# Fitting an antibody to a DUF982 protein

A glutamate juts from a helix of the target, a DUF982 domain-containing protein from Mesorhizobium, placing a negative charge beside a hydrophobic patch. The binder facing it is an antibody Fv. All structures and effects on binding here are computed, and none has been tested experimentally.

Target: MLRRRFNRTCLSPHDLDICERVFDQVCADEQLDPLDPDTEILAVMVVAIFRNAHTSERELLEAVRSRRQKVAGTAH

Starting design: VH: QVQLVQSGAEVKKPGASVKVSCKASGYTFRSYVINWVRQAPGQGLEWMGYIAREFGITIYAQKVQGRVTMTADTSTSTAYMDLRSLRSDDTAVYYCARAASRPRHASLGVWGQGTTVTVSS VL: DIVMTQTPLSLSVTPGQPASISCKSSQSLLFSDGNTRLYWYLQKPGQPPQLLIYEVSNRASGVPDRFSGSGSGTDFTLKISRVEAEDVGIYYCMQAVQLPLTFGQGTKVEIK

In silico complex, binder last:
């Protein structure tokens, strides 16, 4: 069975609820202001990861945390 | 208080376009999804799509795909729905609606007052 | 598309008496997170719809406790324990399990 890619897949409001909870949790964990323009990039990244992997909320949170750790390691 | 105020009534001929605006106030505009829902005279409610500015996403109902563009201007806290190639069966009241709270984006808790669009020869 | 079917389509109620509206979906509205994505709206005459109930049974802010929702799977019910004049209008159920979001055809509630 082929895994469906989400890059062009419609997101239901429930999919957005998952993405929102993960975004809010990451903002809280990293003490980011969710209203800051720079956190808009985080919101887009959360959706991009969700679209690519059919992740549960827990798996999405872990994937976002892992991606954030890689970016922090290279950005200084 | 949270409020969505829509542009005024429009009368159009078949083949024309209409652009309905939805001005938001009382909340952080970018943080909430805006849905568009229409209601033909004497008929029920039909979902047309949503724009999620925070996430960079816009999704359209298949029935209007190709004829609709939904946009959002965060600097003016205004969402727009542009419907093209109008037909008589596009005659309806058009509503914008926001979720009641985060993260319940499906709960359409705040509605604009509606914009009547009449398409007639 | 998920089809939402309401019964009855019209209801005349004596003030102070209960009312009950059924909504049936063509597919289960239970989502993978354990939540059931069923919503109720009231559209009073000349007004936009207003949210009454989210996720089957939760009253929206400011909604009187005479409104209650119940059900699971594909079968849902909205109850008004004592109908008041301000409850007149058209009631819609909506599913948000998948796109497109779809509404029932509406139940018009009138006072006798």
């Amino acid at each position: 069975m082929l895994r469906r890619r989400f890059n062009r897949t419609c997101l239901s409001p429930h999919d957005l609820d998952i993405c929102e909870r993960v975004f809010d949790q990451v903002c809280a964990d990293e003490q980011l202001d969710p209203l800051d323009p720079d956190t808009e990039i985080l919101a887009v990244m959360v959706v991009a990861i969700f679209r690519n992997a059919h992740t549960s909320e827990r798996e999405l949170l872990e994937a976002v945390r892992s991606r954030r750790q890689k970016v922090a390691g290279t950005a200084h | 208080q949270v409020q969505l105020v829509q542009s005024g009534a429009e009368v159009k001929k078949p083949g024309a376009s209409v652009k309905v605006s939805c001005k938001a106030s009382g909340y952080t505009f970018r943080s909430y999804v805006i849905n568009w829902v229409r209601q033909a005279p004497g008929q029920g409610l039909e979902w047309m799509g949503y724009i999620a500015r925070e996430f960079g996403i816009t999704i359209y109902a298949q029935k209007v795909q190709g004829r609709v563009t939904m946009t959002a201007d965060t600097s003016t806290s205004t969402a727009y729905m542009d419907l093209r190639s109008l037909r008589s069966d596009d005659t309806a009241v058009y509503y914008c609606a926001r979720a009641a709270s985060r993260p319940r984006h499906a709960s359409l808790g705040v509605w604009g007052q509606g914009t009547t669009v009449t398409v007639s020869s | 598309d998920i089809v939402m079917t309401q019964t009855p389509l019209s209801l005349s109620v004596t003030p102070g008496q209960p009312a009950s509206i059924s909504c049936k979906s063509s597919q289960s509205l239970l989502f993978s997170d354990g939540n059931t994505r069923l919503y109720w709206y009231l559209q009073k005459p000349g007004q936009p719809p207003q949210l009454l109930i989210y996720e089957v049974s939760n009253r929206a802010s400011g909604v009187p406790d005479r409104f209650s929702g119940s059900g699971s799977g594909t079968d849902f019910t909205l109850k008004i324990s004592r109908v008041e004049a301000e409850d007149v209008g058209i009631y819609y159920c909506m599913q948000a399990v998948q796109l497109p979001l779809t509404f029932g055809q509406g139940t018009k509630v009138e006072i006798k």

Residues are numbered sequentially along each chain.

## Heavy-chain Thr28→Val and Arg102→Lys, light-chain Phe31→Arg

Thr28 touches target Leu35, Arg102 forms salt bridges with target Glu20 and Asp24, and Phe31 rests against target His14. Do these replacements leave binding better or worse than at the start?

Worse, the prediction says. No reliable pose emerges, so no single replacement can be blamed.

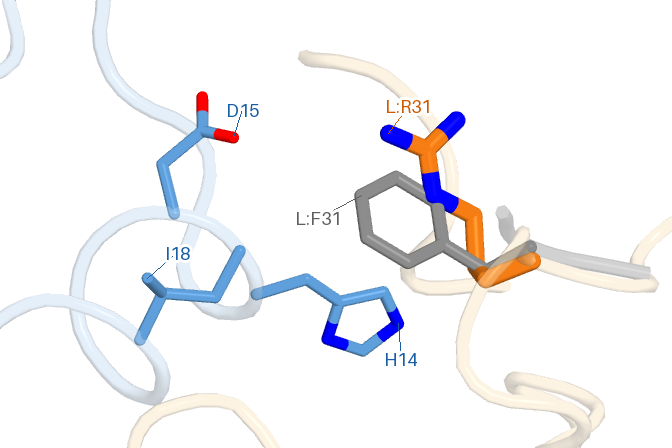
Light-chain Phe31→Arg is laid onto the earlier pose near target His14, with the old side chain gray, the new one orange and target residues blue. Dashes in these pictures mark polar contacts in a single prediction; the text counts only contacts that most of the models share.

## Heavy-chain Phe55→His

Phe55 nestles among target Cys19, Glu20, Ala43 and Val47. Is histidine a good idea here?

A bad one: predicted binding drops sharply, and the pose is uncertain. A smaller, more polar ring probably suits this largely hydrophobic patch poorly.

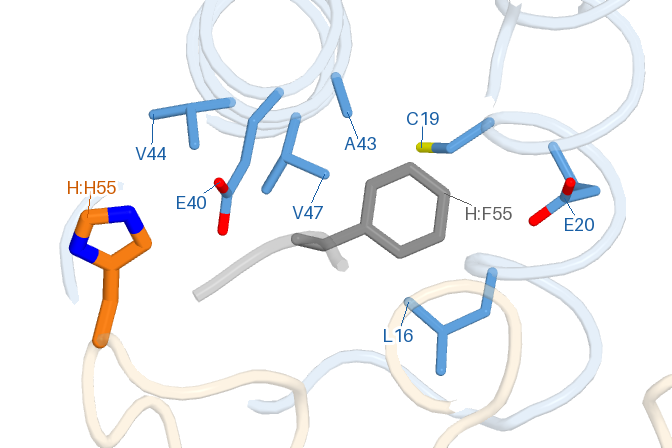
Heavy-chain Phe55→His is laid onto the earlier pose near target Ala43 and Val47.

## Heavy-chain Arg102→Gly

Arg102 pairs with target Glu20 and Asp24. What does removing its side chain do to affinity?

Computed affinity falls steeply, with no dependable pose. Glycine cannot form salt bridges and may also loosen the loop.

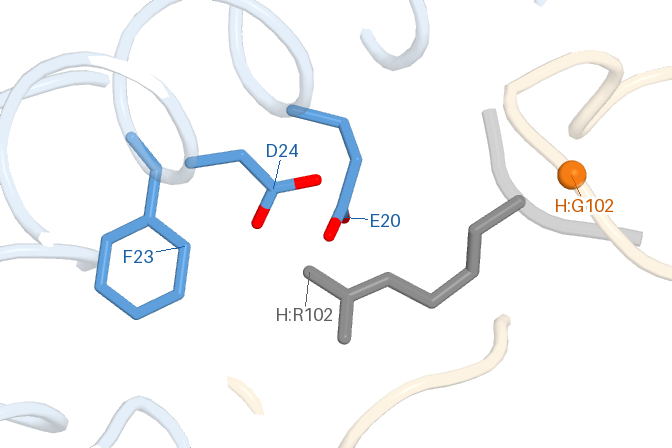
Heavy-chain Arg102→Gly is laid onto the earlier pose near target Glu20 and Asp24.

## Heavy-chain Phe55→Glu, light-chain Phe31→Asp and Val97→Phe

Phe55 covers the hydrophobic patch, Phe31 meets target His14, and Val97 grazes target Ser12. Does this step weaken or strengthen the grip?

It greatly weakens the predicted grip and leaves the pose unresolved. An acid beside target Glu20 is a plausible cause, though the other replacements may contribute.

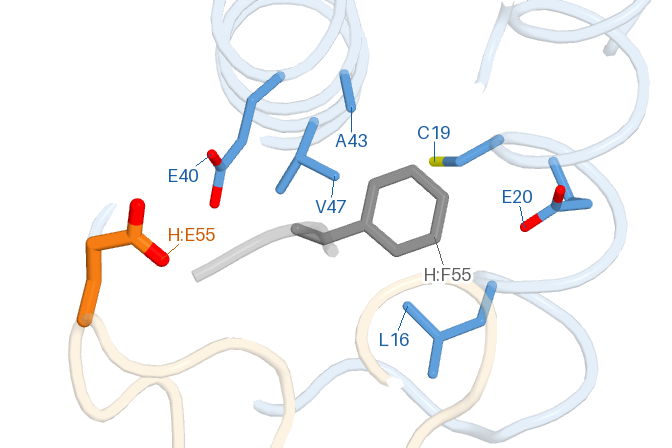
Heavy-chain Phe55→Glu is laid onto the earlier pose near target Glu20 and Val47.

## Heavy-chain Tyr50→Ala

Tyr50 lies against target Leu11 and Leu16 and hydrogen-bonds to the former's backbone. Is binding better or worse with alanine?

Far worse in the model, which settles on no clear pose. A methyl group presumably cannot replace the ring's packing or the hydroxyl's bond.

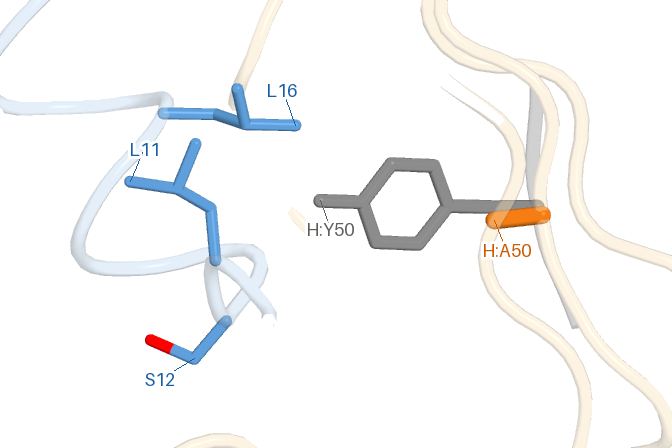
Heavy-chain Tyr50→Ala is laid onto the earlier pose near target Leu11 and Leu16.

## Heavy-chain Phe55→Tyr, light-chain Arg37→Asp and Ala96→Gly

Phe55 occupies the patch, while Arg37 hydrogen-bonds to target His14 and Ala96 brushes it. Good idea or bad?

Neither, really: predicted binding holds steady, and the start remains the best design so far. Tyr55 still meets target Ala43 and Val47, and Asp37 bonds to target His14, so similar contacts may explain the tie.

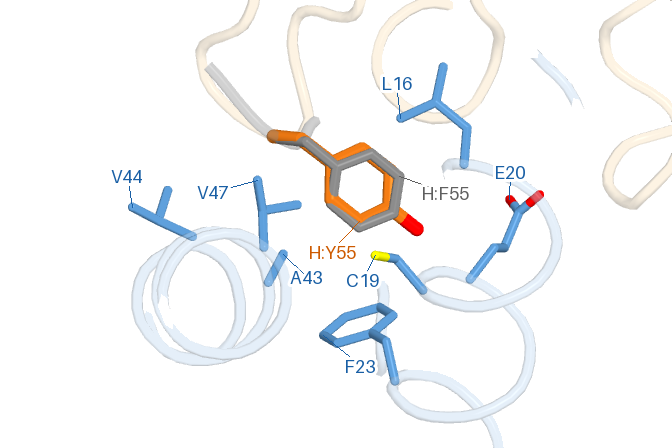
Heavy-chain Phe55→Tyr appears with target Glu20, Ala43 and Val47.

## Heavy-chain Pro103→Lys

Pro103, in the third heavy-chain binding loop, leans on target Asp17, Glu20 and Arg21. How does lysine affect affinity?

Predicted affinity increases greatly, and the replacement is carried forward. Lys103 forms a salt bridge with target Asp24, while heavy-chain Arg30 and Arg102 reach target Pro37 and Leu35, respectively. The charge pairing probably helps, and losing proline may let the loop settle differently.

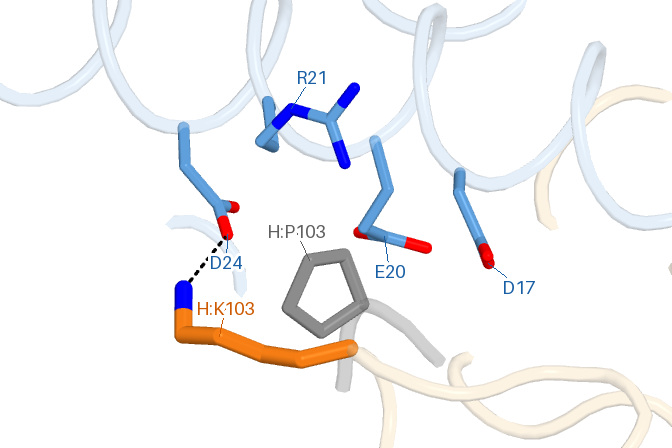
Heavy-chain Pro103→Lys appears with target Asp17, Glu20, Arg21 and Asp24.

## Heavy-chain Glu54→Arg

Glu54 touches target Phe23 and sits near the like charge of target Glu20. Does arginine weaken or strengthen the grip?

It weakens the modelled grip relative to the best design so far. Yet Arg54 bridges to target Glu20, touches target Phe23 and Ala43, and bonds to the backbone of target Pro34. These contacts do not explain the loss.

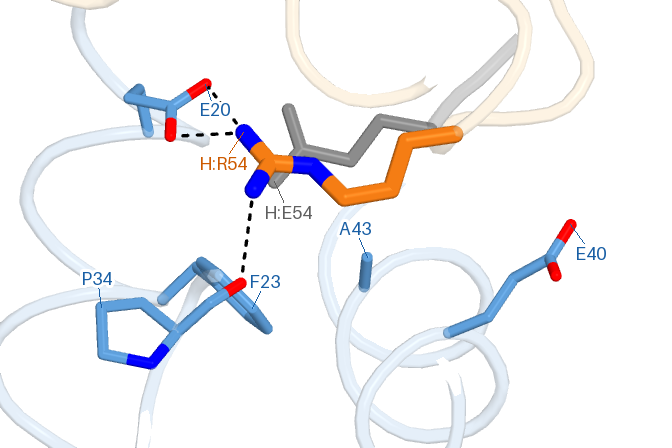
Heavy-chain Glu54→Arg appears with target Glu20, Phe23 and Pro34.

## Heavy-chain His105→Lys

His105 lies over target Leu16 and Asp17 and hydrogen-bonds to target Glu20. Is binding better or worse with lysine?

Far worse, by prediction, despite new salt bridges to target Asp17 and Glu20. Packing on target Phe23 and Pro13 by other binder residues is lost. Perhaps histidine's compact shape matters more here than charge.

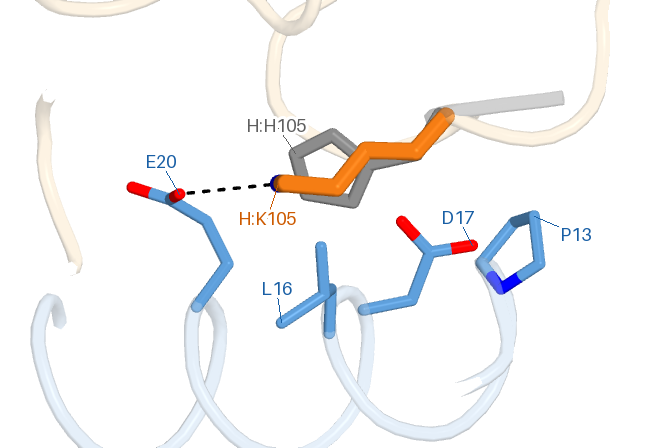
Heavy-chain His105→Lys appears with target Leu16, Asp17 and Glu20.

## Heavy-chain Arg30→Leu and Ala52→Leu, light-chain Arg37→Gln

Arg30 bonds to the target backbone at Leu35 and Asp36, Ala52 skims target Leu16, and Arg37 engages target His14 and Asp17. Is this trio a good idea?

No; computed binding drops heavily, without a trustworthy pose. Lost polar contacts or crowding at position 52 could be responsible.

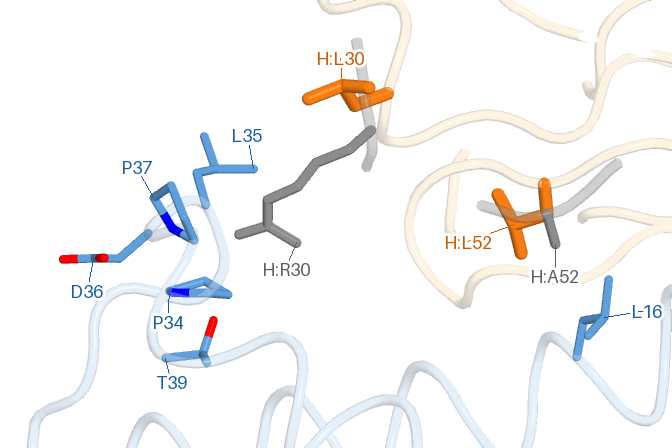
Heavy-chain Arg30→Leu and Ala52→Leu appear with target Leu16, Leu35 and Asp36.

## Heavy-chain Arg104→Ser

Arg104 only just reaches target Asp17. What is serine's effect on affinity?

None discernible in the prediction, so the best design so far stands. Serine makes the same glancing contact, suggesting that this side chain contributes little.

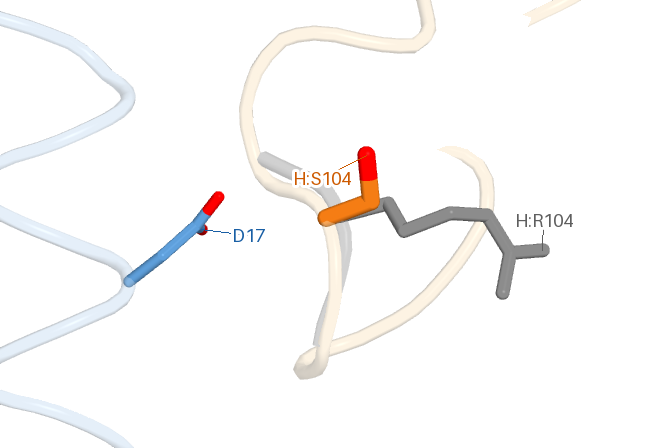
Heavy-chain Arg104→Ser appears with target Asp17.

## Heavy-chain Glu54→Lys

Glu54 still rests on target Phe23, close to target Glu20. Does lysine weaken or strengthen the grip?

It strengthens the predicted grip and is kept. Lys54 bridges to target Glu20 and touches target Phe23 and Ala43, while heavy-chain Arg30 pairs with target Glu40. Arginine makes these contacts too, so charge reversal alone is insufficient; lysine's smaller tip may fit more easily.

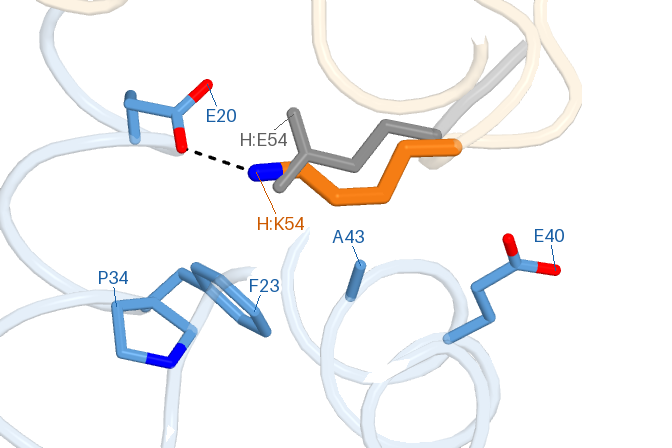
Heavy-chain Glu54→Lys appears with target Glu20, Phe23 and Ala43.

## Heavy-chain His105→Tyr

His105 now touches target Pro13, Leu16 and Asp17 and bonds to target Glu20. Does a larger ring leave binding better or worse?

Far worse, the model says, although tyrosine retains these contacts. Light-chain Arg37 ends up near the like charge of target Arg21, hinting at an unfavorable shift, but the cause is unclear.

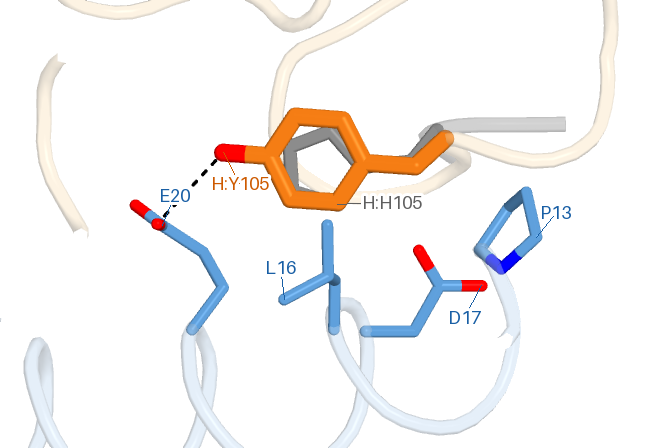
Heavy-chain His105→Tyr appears with target Pro13, Asp17 and Glu20.

## Heavy-chain Ser31→Gly, Phe55→Arg and Ile59→Val

Ser31 grazes target Pro34 and Leu35, Phe55 fills the patch, and Ile59 brushes the target around Cys10. Good idea or bad?

Bad: expected binding falls sharply. Gly31 has no stable contact, Val59 touches target Cys10, and Arg55 bridges to target Glu20, which loses its bond to heavy-chain His105. Placing charge on the hydrophobic patch may be costly, though this step does not isolate it.

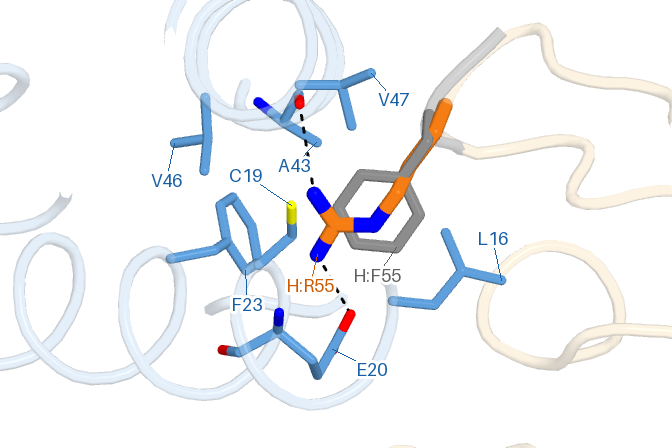
Heavy-chain Phe55→Arg appears with target Glu20, Ala43 and Val47.

## Heavy-chain Phe55→Ile and Ile57→Leu, light-chain Leu101→Met

Phe55 and Ile57 both touch target Val47, and Leu101 meets target Pro13. How do these hydrophobic swaps affect affinity?

Predicted affinity decreases greatly, and no convincing pose remains. Shape apparently matters as well as hydrophobicity, though it is unclear at which position.

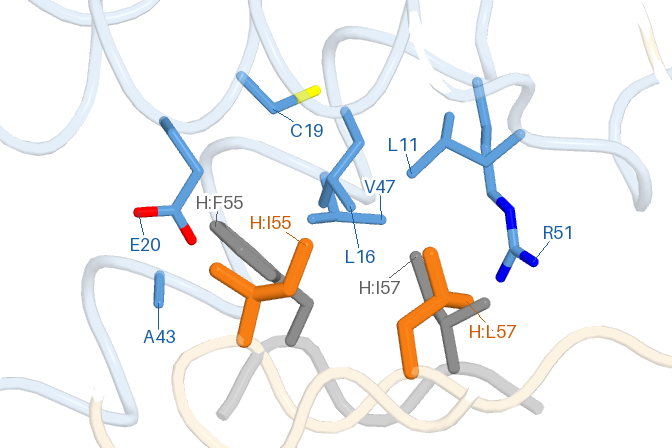
Heavy-chain Phe55→Ile and Ile57→Leu appear with target Leu11, Ala43 and Val47.

## Heavy-chain Ile59→Thr

Ile59 lightly contacts target Thr9, Cys10, Leu11 and Arg51. Does threonine weaken or strengthen the grip?

Neither; the computed grip is essentially unchanged, and isoleucine stays. Thr59 rests on target Cys10, at what seems a tolerant edge of the interface.

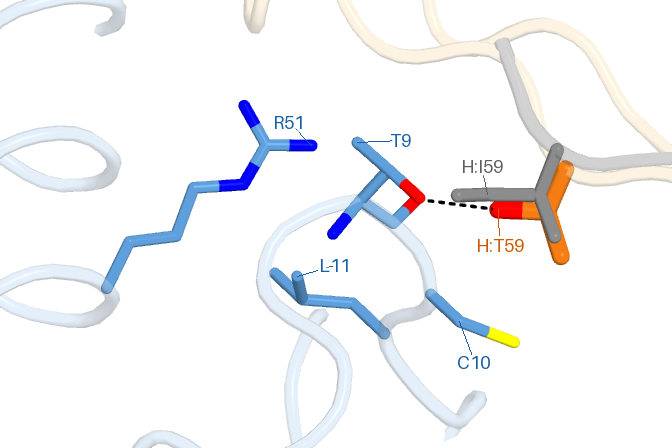
Heavy-chain Ile59→Thr appears with target Thr9, Cys10 and Leu11.

## Light-chain Leu99→His

Leu99 lies along target Ser12 and Pro13. Is binding better or worse with histidine?

Predicted binding looks about equal, so leucine stays. His99 keeps that packing and bonds to the backbone of target Leu11, perhaps only repaying the cost of taking a polar group out of water.

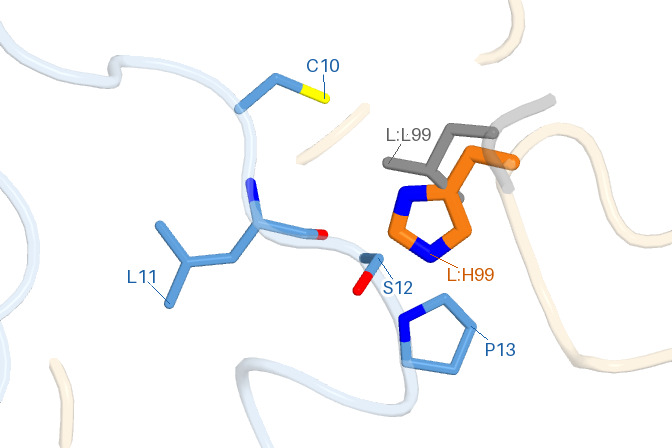
Light-chain Leu99→His appears with target Leu11, Ser12 and Pro13.

## Heavy-chain Ile57→Val and Arg104→Ser, light-chain Arg37→Tyr

Ile57 touches target Val47, Arg104 grazes target Asp17, and Arg37 bonds to target His14 and Asp17. Is this combination a good idea?

Yes, predicted affinity rises, and all three are kept. Val57 touches target Leu11 and Val47, and Tyr37 lies against target His14, which gains a bond to the backbone of light-chain Ala96. Ser104 alone is neutral in an earlier step, so the other two probably contribute more, but their shares cannot be separated.

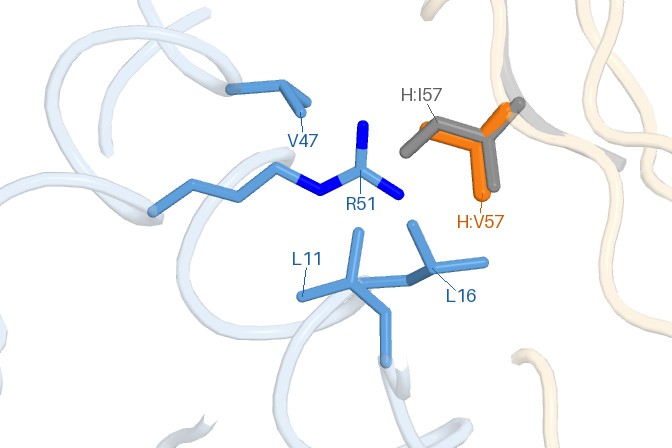
Heavy-chain Ile57→Val appears with target Leu11 and Val47.

## What this target wants

The best design overall carries heavy-chain Glu54→Lys, Ile57→Val, Pro103→Lys and Arg104→Ser with light-chain Arg37→Tyr. It is predicted to bind far better than the start.

Its sequence: VH: QVQLVQSGAEVKKPGASVKVSCKASGYTFRSYVINWVRQAPGQGLEWMGYIARKFGVTIYAQKVQGRVTMTADTSTSTAYMDLRSLRSDDTAVYYCARAASRKSHASLGVWGQGTTVTVSS VL: DIVMTQTPLSLSVTPGQPASISCKSSQSLLFSDGNTYLYWYLQKPGQPPQLLIYEVSNRASGVPDRFSGSGSGTDFTLKISRVEAEDVGIYYCMQAVQLPLTFGQGTKVEIK

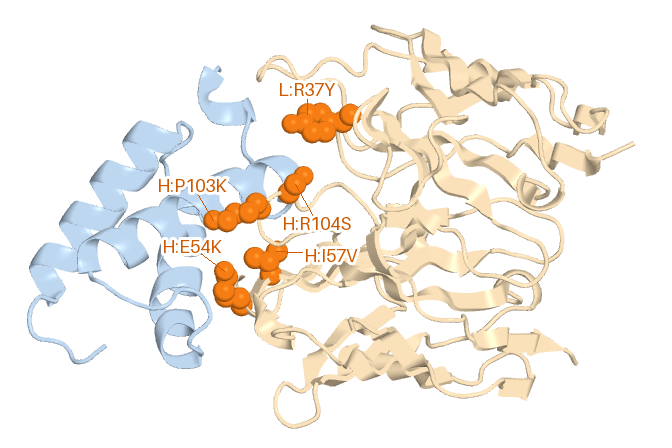
The whole final complex shows the target pale blue, the binder pale orange and the side chains that differ from the start as orange spheres.

The predictions favor well-placed positive charges facing the target's acids: heavy-chain Lys54, Arg102 and Lys103 at target Glu20 and Asp24, and heavy-chain Arg30 and Arg53 at target Glu40.

They also favor particular rings: a six-membered aromatic at heavy-chain 55 over target Ala43 and Val47, heavy-chain Tyr50 by target Leu11 and Leu16, and compact heavy-chain His105 beside target Asp17 and Glu20. In the best design, light-chain Phe31 and Tyr37 both meet target His14. Heavy-chain 59 and 104 and light-chain 99 appear more forgiving.

The predictions argue against stripping the side chains from heavy-chain Tyr50 or Arg102, putting histidine or a charge on the hydrophobic patch, and using arginine at heavy-chain 54 or lysine or tyrosine at heavy-chain 105. A new salt bridge seems to help only when the side chain carrying it also fits.